Student: The target is a bacterial SnoaL-like domain-containing protein: MTTEQKIQEIEDQAAIRKLVDSYAYCADTRNAQGQMSLFTEDTRFEVYYDPKSDTPSQVITNREDLFPVFDNLNTYDSTMHFNGQNTVTIANDHATGITYCMAHHLTKEEGGQKFMVAAIRYDDQFVKQDGKWLFAERKLFVDWIENR

The starting nanobody is: EVQLVESGGGLVQPGGSLRLSCAASGFKVSRRLMSWVRQAPGKGLEWIGRINRSGYILYNPSLKSLVTISRDNSKNTLYLQMNSLRAEDTATYYCARVLFFAFGVAAVSAEFFDYWGQGTTVTVSS

Computed backbone of the complex, before any changes:
């Protein structure tokens, strides 16, 4: 692998990490438009409520249909999507990745606060279009939920 | 104290209509992701639909032609209009506040909702 190829790999790894973290940042700042824009136009988003199932609980197949789904986070007073381990394999303009996320949710109401944590794994397909990495496919696995 | 109180249930003939109400207190229904859910006798929970803070509504596809969800923020009340009722629509109907948003899973478990009403029973019978 040439020096130029090694530099390109490092740049692509950094850009994909920033993409994954931008998703979490958009969610936590209630920027549903920005969050949607991180995906390709013909993207696929799958949610697995049972991570052992071969059948997703929900499938969304157009970028524009993601907006109302991401907009649902407004039900929480605060969230923190805390991304952890991220492993990405790059082949030219395509990449695959696994990301772990502990998503913290706060709801305020009369008399107190409620906390919920969702343990999430993402299984992602990425594509580089016009020099920019985007989600081509995101599979979201809910491993468990912890309520307080 | 958060409370949800459903009303408007009763006996109705096949083909009839009912409007169910869910009066909320202790929080603003306009600020939360809210759902209607039903449970037929001897069956599991069936998700009917939900309305989010921005007013986007998503329905269970199998019920979409039969129901309409609406919200009156001045009364802090959520509504479920049901039309062309059938015997299979006999159930206890609940409104519930969403605790965890899991992208509209129709067969949701009770752990995804943090507050429920006591329910209102609809019986569709001749």
């Amino acid at each position: 692998m040439t020096t130029e190829q090694k530099i390109q790999e490092i740049e692509d790894q950094a850009a994909i990490r920033k993409l994954v973290d931008s998703y979490a940042y958009c969610a936590d700042t209630r920027n549903a438009q920005g969050q949607m824009s991180l995906f390709t136009e013909d993207t696929r988003f799958e949610v697995y409520y049972d991570p052992k199932s071969d059948t997703p609980s929900q499938v969304i197949t157009n970028r524009e249909d993601l907006f109302p789904v991401f907009d649902n986070l407004n039900t929480y007073d605060s969230t923190m999507h805390f991304n952890g381990q991220n492993t990405v394999t790059i082949a030219n303009d395509h990449a695959t990745g696994i990301t772990y996320c502990m998503a913290h949710h706060l709801t305020k109401e009369e008399g107190g606060q409620k906390f919920m944590v969702a343990a999430i794994r993402y299984d992602d397909q990425f594509v580089k279009q016009d020099g920019k990495w985007l989600f081509a496919e995101r599979k979201l696995f809910v491993d468990w939920i912890e309520n307080r | 104290e958060v409370q949800l109180v459903e009303s408007g249930g009763g006996l109705v003939q096949p083909g009839g209509s009912l409007r169910l109400s869910c009066a909320a207190s202790g929080f603003k229904v306009s600020r939360r992701l809210m759902s209607w859910v039903r449970q037929a006798p001897g069956k599991g929970l069936e998700w009917i639909g939900r309305i989010n803070r921005s007013g986007y509504i998503l329905y269970n596809p199998s019920l979409k032609s039969l129901v309409t969800i609406s919200r009156d923020n001045s009364k802090n009340t959520l509504y479920l209009q049901m039309n062309s009722l059938r015997a299979e629509d006999t159930a206890t109907y609940y409104c519930a506040r969403v605790l965890f948003f899991a992208f509209g899973v129709a067969a949701v478990s009770a752990e995804f909702f943090d507050y429920w009403g006591q329910g209102t029973t609809v019986t569709v019978s001749s």

Tutor: Every structure and outcome here is a computed prediction, untested by experiment.

Student: Numbering sequentially along each chain, round one changes the binder's phenylalanine 100 to proline. In CDR3, Phe100 rests against target Tyr49, Met116, Ala118, Val142 and Ile145. What happens?

Tutor: Predicted binding is far weaker, with no reliable placement on the target. Proline probably both sacrifices a broad hydrophobic contact and constrains the loop. The starting design remains the template for further substitutions.

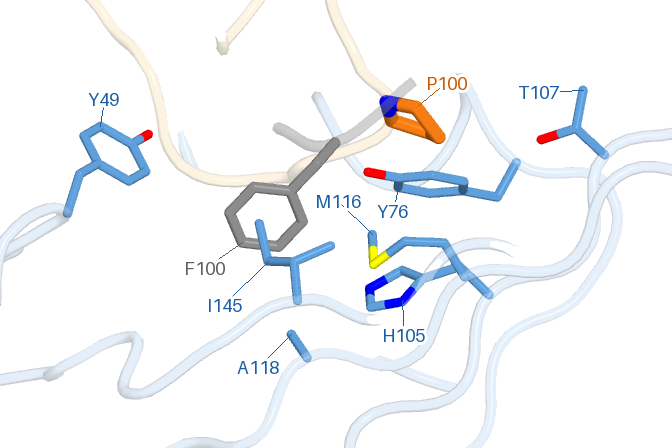
Phenylalanine 100 to proline, with the old side chain gray, the new one orange and target residues including Tyr49 and Met116 blue. Dashes in these pictures mark polar contacts in a single prediction; the description keeps to bonds found in a majority of the models.

Student: What about leucine 99 to lysine? Leu99 touches target Met116, and its backbone hydrogen-bonds to Tyr76.

Tutor: Predicted affinity falls. Lysine finds no lasting partner, the binder shifts, and its Arg32 loses hydrogen bonds and a salt bridge. A charge may suit the nonpolar methionine poorly.

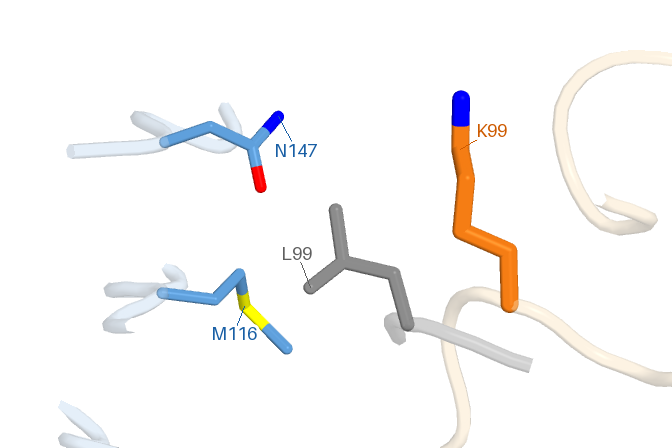
Leucine 99 to lysine, near target Met116 and Asn147.

Student: Round three combines arginine 32 to glutamine, asparagine 52 to threonine and tyrosine 115 to glutamine. CDR1's Arg32 pairs with target Asp77 and bonds to the Thr75 and Lys108 backbones. CDR2's Asn52 hydrogen-bonds to target Asp71 and Asn72, and CDR3's Tyr115 to Glu109.

Tutor: The calculation strongly disfavors this and cannot settle on a complex. Shorter side chains may miss their polar partners, though no substitution can be singled out.

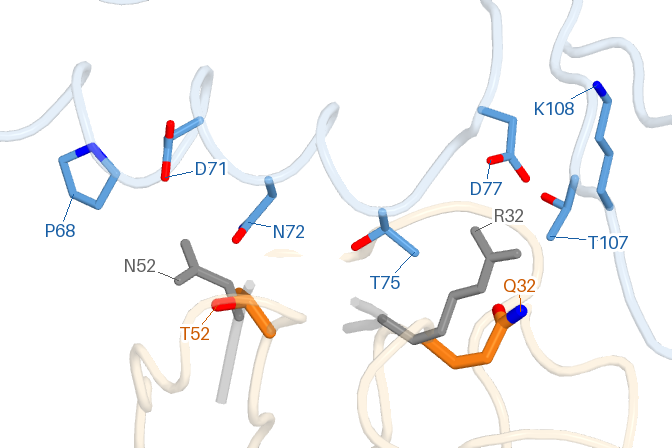
Arginine 32 to glutamine and asparagine 52 to threonine, with target Asp71, Asn72 and Asp77.

Student: Next come asparagine 52 to glutamine, arginine 53 to lysine and phenylalanine 100 to leucine. Arg53 lies against target Asn74 and hydrogen-bonds to its backbone.

Tutor: By the model, this is much less likely to bind, and its placement is uncertain. Each substitution preserves chemical class, so shape and reach probably matter.

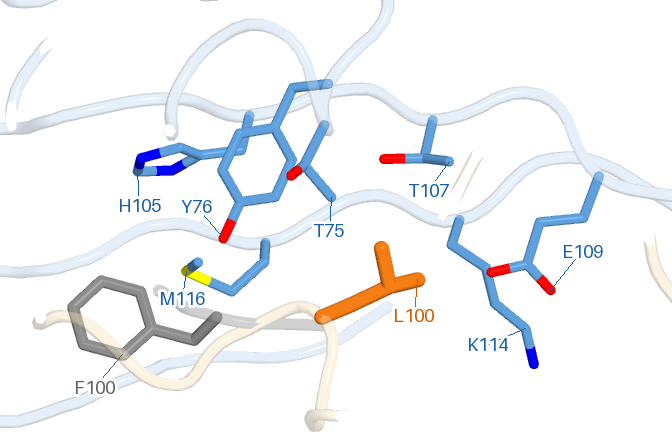
Phenylalanine 100 to leucine, near target Tyr76, His105 and Met116.

Student: And arginine 53 to tyrosine alone, beside target Asn74?

Tutor: It is predicted to be very harmful, leaving no dependable pose. A rigid ring may be unable to reproduce arginine's bond to the target backbone.

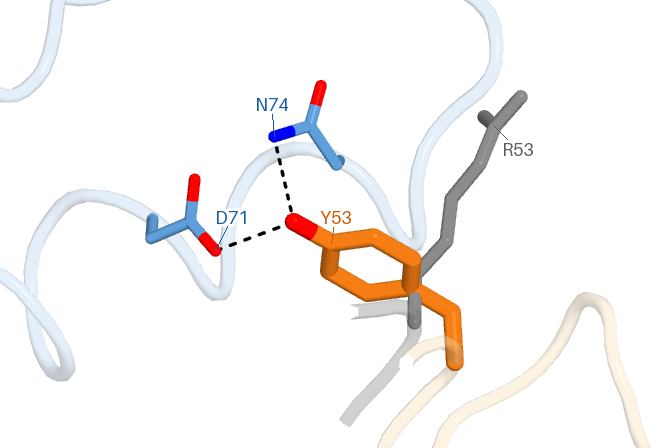
Arginine 53 to tyrosine, with target Asp71 and Asn74.

Student: Round six changes arginine 97 to tyrosine, phenylalanine 101 to tryptophan and phenylalanine 103 to threonine, all in CDR3. Arg97 pairs with target Glu109, Phe101 touches target Asn72 and Tyr76, and Phe103 sits among target Phe45, Val47, Gln58, Val69, Phe70 and Leu140.

Tutor: Predicted binding is weaker, and the binder moves. Trp101 keeps the old contacts, but Tyr97 loses the salt bridge and Thr103 makes only a backbone bond to target Tyr49. Vacating that largely hydrophobic pocket plausibly contributes.

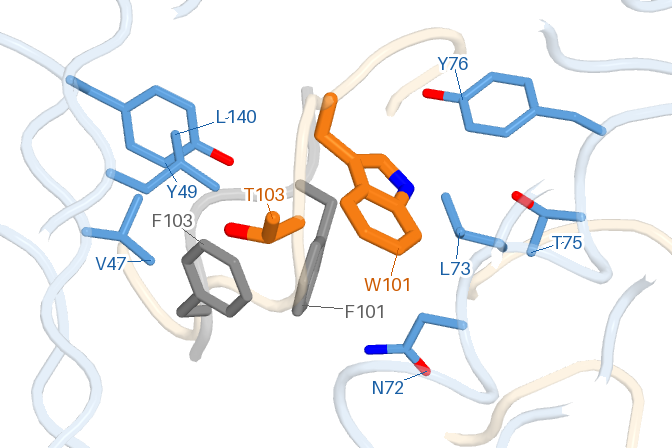
Phenylalanine 103 to threonine and phenylalanine 101 to tryptophan near target Val47, Tyr49 and Asn72, with the old binder overlaid on the new pose.

Student: How about tyrosine 56 to phenylalanine, phenylalanine 100 to isoleucine and tyrosine 115 to arginine? CDR2's Tyr56 leans on target Phe67 and Pro68.

Tutor: Predicted affinity falls steeply, and no trustworthy complex emerges. Losing the aromatic ring at 100 is a suspect, but the other substitutions could matter too.

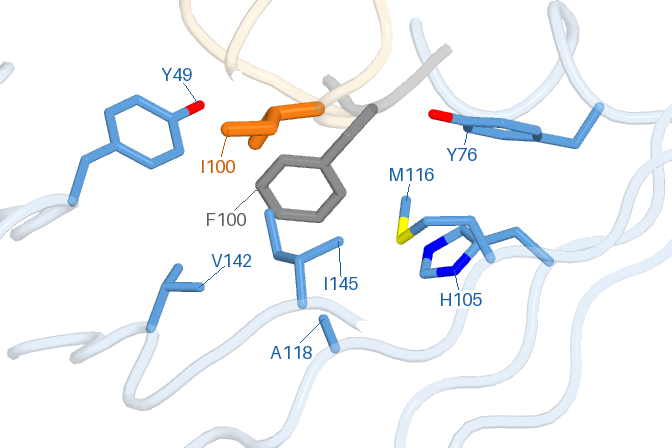
Phenylalanine 100 to isoleucine, near target Tyr49, Met116 and Ile145.

Student: Round eight takes arginine 31 to serine, arginine 32 to asparagine and phenylalanine 103 to tryptophan. Unlike the other two, Arg31 only grazes the target, at Asn74 and Thr75.

Tutor: This is heavily disfavored by the calculation, with no clear pose. Tryptophan might crowd the pocket, or Arg32's salt bridge might be missed.

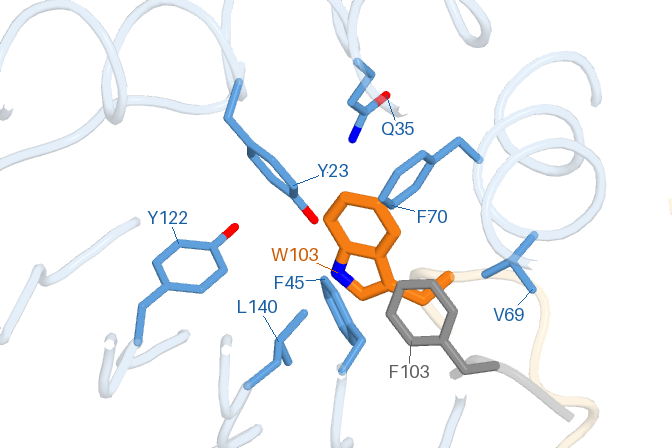
Phenylalanine 103 to tryptophan, overlaid on the earlier pose among target Phe45, Val69 and Leu140.

Student: What of arginine 50 to tryptophan, isoleucine 57 to threonine and phenylalanine 100 to tyrosine? In CDR2, Arg50 just brushes target Asn72, and Ile57 has no consistent partner.

Tutor: Predicted binding is stronger, and this becomes the template. Trp50 covers target Pro68, Val69 and Asn72, while Thr57 skims Pro68. Tyr100 meets target Met116, Ile145 and Asn147. The binder shifts, giving up Arg32's hydrogen bonds and salt bridge. Laying a broad ring on the target's helix may compensate, though this round cannot assign credit.

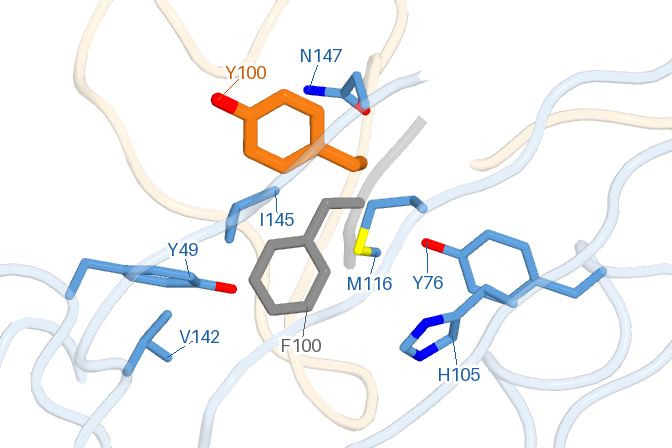
Phenylalanine 100 to tyrosine, with target Met116, Ile145 and Asn147.

Student: Round ten changes serine 54 to tyrosine, tyrosine 56 to valine and tyrosine 100 to valine. Ser54 hydrogen-bonds to target Asp71, which the binder's Tyr56 now also touches.

Tutor: The model finds binding far less likely and offers no secure placement. Two small valines probably cannot cover what the rings did, and bulk at 54 may add trouble.

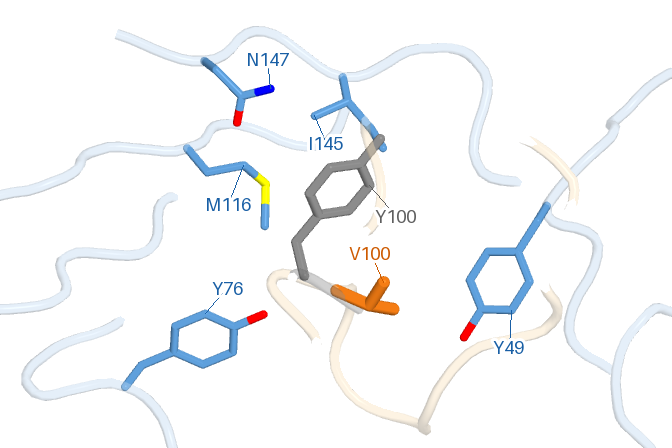
Tyrosine 100 to valine, near target Met116, Ile145 and Asn147.

Student: Then tryptophan 50 to arginine, tyrosine 100 to phenylalanine and alanine 102 to aspartate? Ala102's backbone bonds to target Tyr49.

Tutor: Together they are predicted to be very harmful. Arg50 hardly reaches the helix, Phe100 keeps target Met116 and Ile145 but not Asn147, and Asp102 rests against target Tyr49. Lost helix packing is a likely cost.

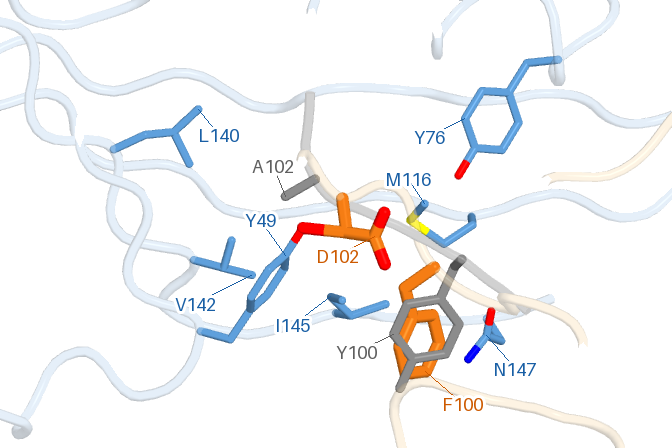
Tyrosine 100 to phenylalanine and alanine 102 to aspartate, with target Tyr49, Met116 and Ile145.

Student: What does asparagine 52 to glutamine do alone? Asn52 now hydrogen-bonds to target Asp71, Asn72 and the Pro68 backbone.

Tutor: Predicted affinity falls sharply, and the pose becomes unreliable. An extra methylene probably pushes the amide out of register with its partners.

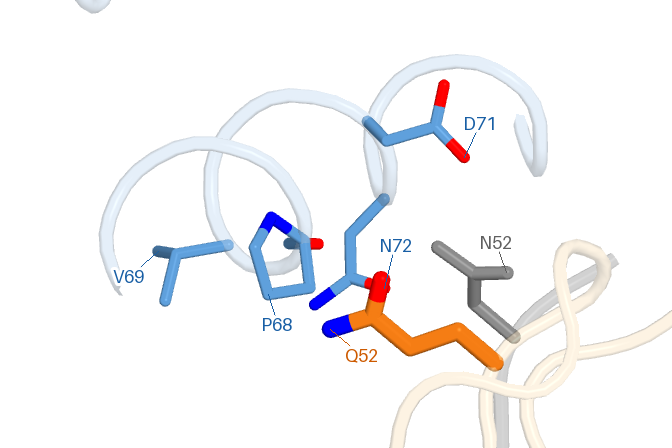
Asparagine 52 to glutamine, beside target Pro68, Asp71 and Asn72.

Student: Round thirteen combines tryptophan 50 to arginine and tyrosine 100 to phenylalanine with alanine 107 to threonine. CDR3's Ala107 lightly touches target Tyr49.

Tutor: The calculation disfavors it. In a shifted pose, Phe100 regains most of its original contacts, Arg50 makes only glancing ones, and Thr107 holds none. Again, the missing tryptophan may be responsible.

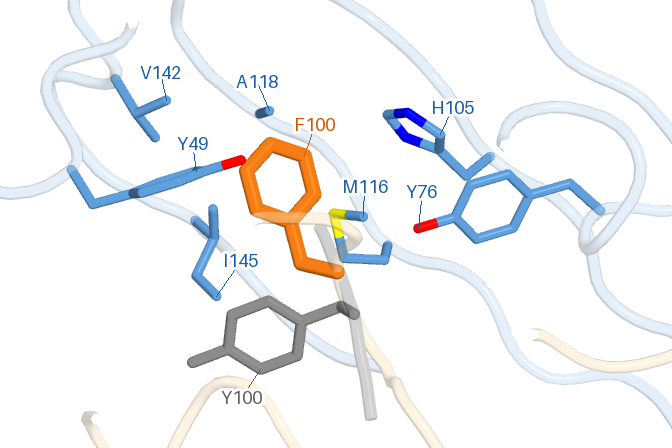
Tyrosine 100 to phenylalanine, near target Tyr49, Met116, Ala118 and Val142.

Student: And serine 54 to tyrosine by itself, at the hydrogen bond to target Asp71?

Tutor: Predicted binding is much weaker. Tyr54 presses against Asp71 without that bond, and the binder's Trp50 and Tyr56 each lose some packing. A small hydroxyl-bearing side chain seems to fit this carboxylate better.

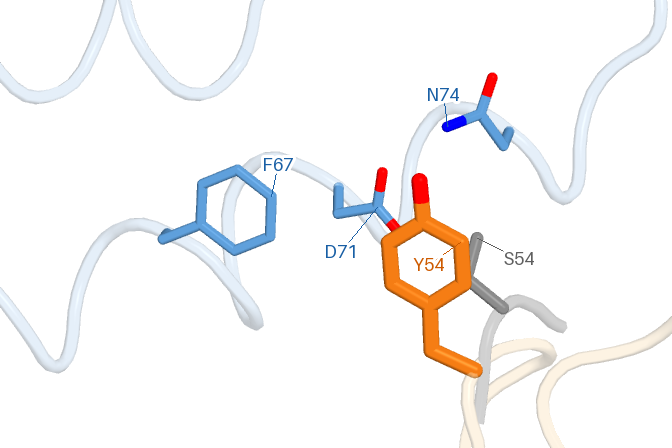
Serine 54 to tyrosine, with target Phe67, Asp71 and Asn74.

Student: What about only tryptophan 50 to arginine, where the ring covers target Pro68, Val69 and Asn72?

Tutor: By the model, binding is far less likely. Arginine merely skims target Gln58, Val69 and Asn72, with other contacts unchanged, which supports a major role for Trp50. The contacts don't explain why round thirteen suffers less.

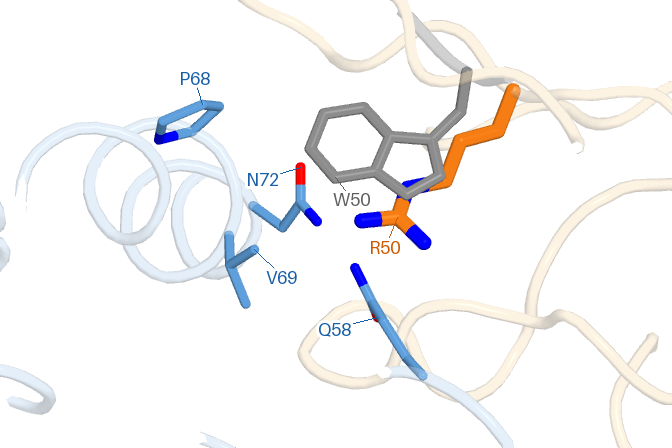
Tryptophan 50 to arginine, near target Gln58, Pro68, Val69 and Asn72.

Student: Round sixteen takes asparagine 52 to glycine, amid its bonds to target Pro68, Asp71 and Asn72.

Tutor: That is predicted to be harmful, though less so than glutamine. Gly52 loses those bonds and scarcely meets target Asn72. A gap may be easier to tolerate than an overlong side chain.

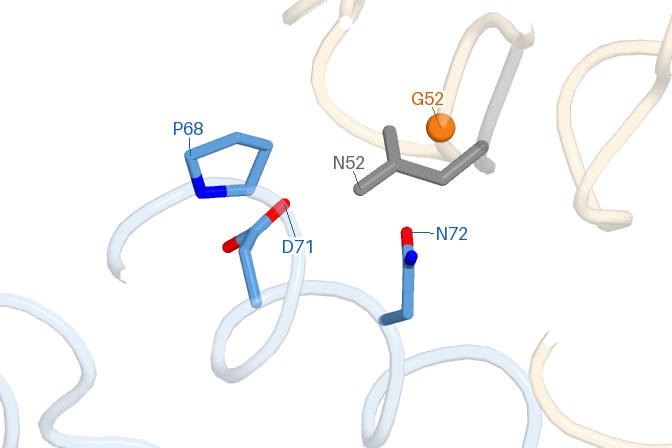
Asparagine 52 to glycine, beside target Pro68, Asp71 and Asn72.

Student: How does tryptophan 50 to tyrosine fare against the same target helix?

Tutor: Predicted affinity falls. Tyr50 hydrogen-bonds to target Asn72 but loses tryptophan's packing. Taken with arginine, this suggests that a broad ring surface matters more here than polar groups.

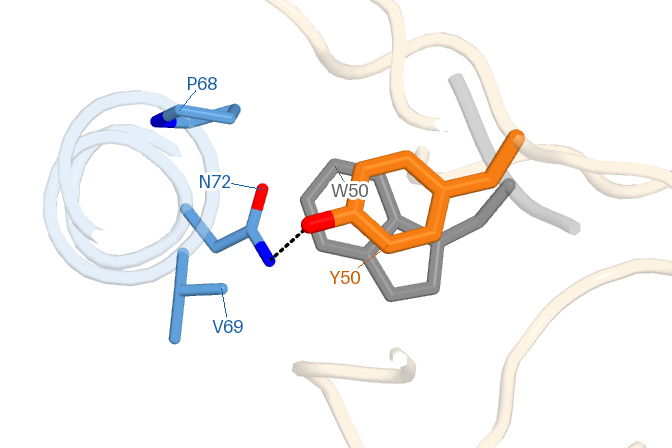
Tryptophan 50 to tyrosine, with target Pro68, Val69 and Asn72.

Student: And alanine 102 to asparagine, where the binder's backbone bonds to target Tyr49?

Tutor: Predicted affinity rises, making this the template. Asn102 keeps that bond, nestles against target Leu73 and hydrogen-bonds to His105. The binder's Phe103 gains packing with target Phe45 and Val69, and its Ala106 pairs backbones with target Ser57. A neutral amide apparently reaches partners that alanine cannot. Aspartate appears only alongside other substitutions, so the effect of charge remains unclear.

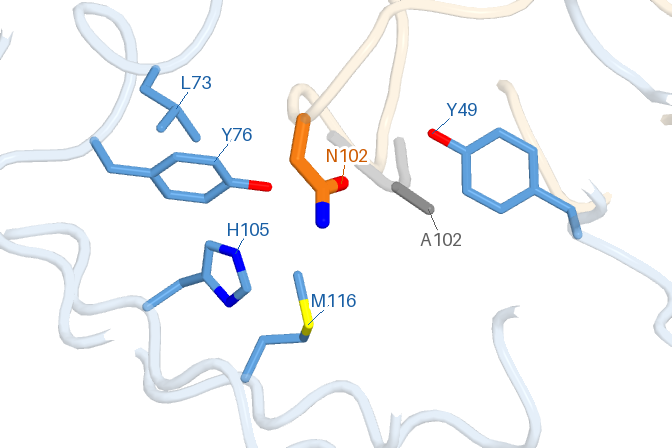
Alanine 102 to asparagine near target Tyr49, Leu73 and His105, with the old binder overlaid on the new pose.

Student: Which design is best overall?

Tutor: This one, carrying Trp50, Thr57, Tyr100 and Asn102. The calculation favors it greatly over the start, with moderate confidence in its interface: EVQLVESGGGLVQPGGSLRLSCAASGFKVSRRLMSWVRQAPGKGLEWIGWINRSGYTLYNPSLKSLVTISRDNSKNTLYLQMNSLRAEDTATYYCARVLYFNFGVAAVSAEFFDYWGQGTTVTVSS

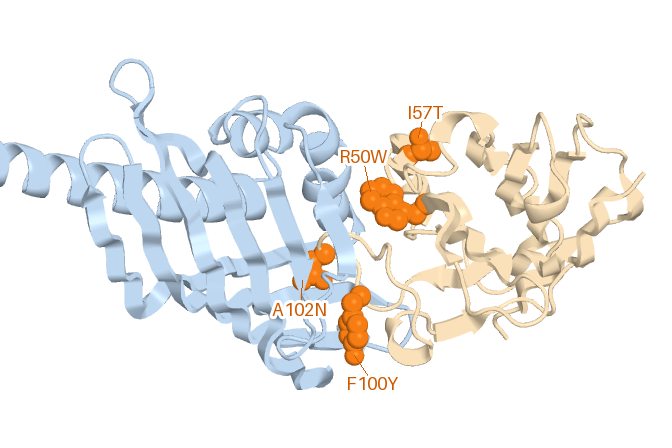
The final complex, with the target pale blue, the binder pale orange and side chains that differ from the start as orange spheres.

Student: So what does this target want from a binder?

Tutor: The predictions favor a CDR2 fitted to the target's helix from Phe67 to Asn74. Broad Trp50 and aromatic Tyr56 supply packing, while compact Asn52 and Ser54 and flexible Arg53 supply hydrogen bonds.

In CDR3, they favor an aromatic at 100 against target Met116 and Ile145, asparagine at 102 reaching target His105, and probably Phe103 in the hydrophobic pocket, though it never changes alone. Neither Thr57 nor tyrosine over phenylalanine at 100 has a separately established benefit.

They argue against arginine or tyrosine at 50, lengthening or removing the side chain at 52, tyrosine at 53 or 54, lysine at 99, and proline or, less certainly, aliphatic side chains at 100.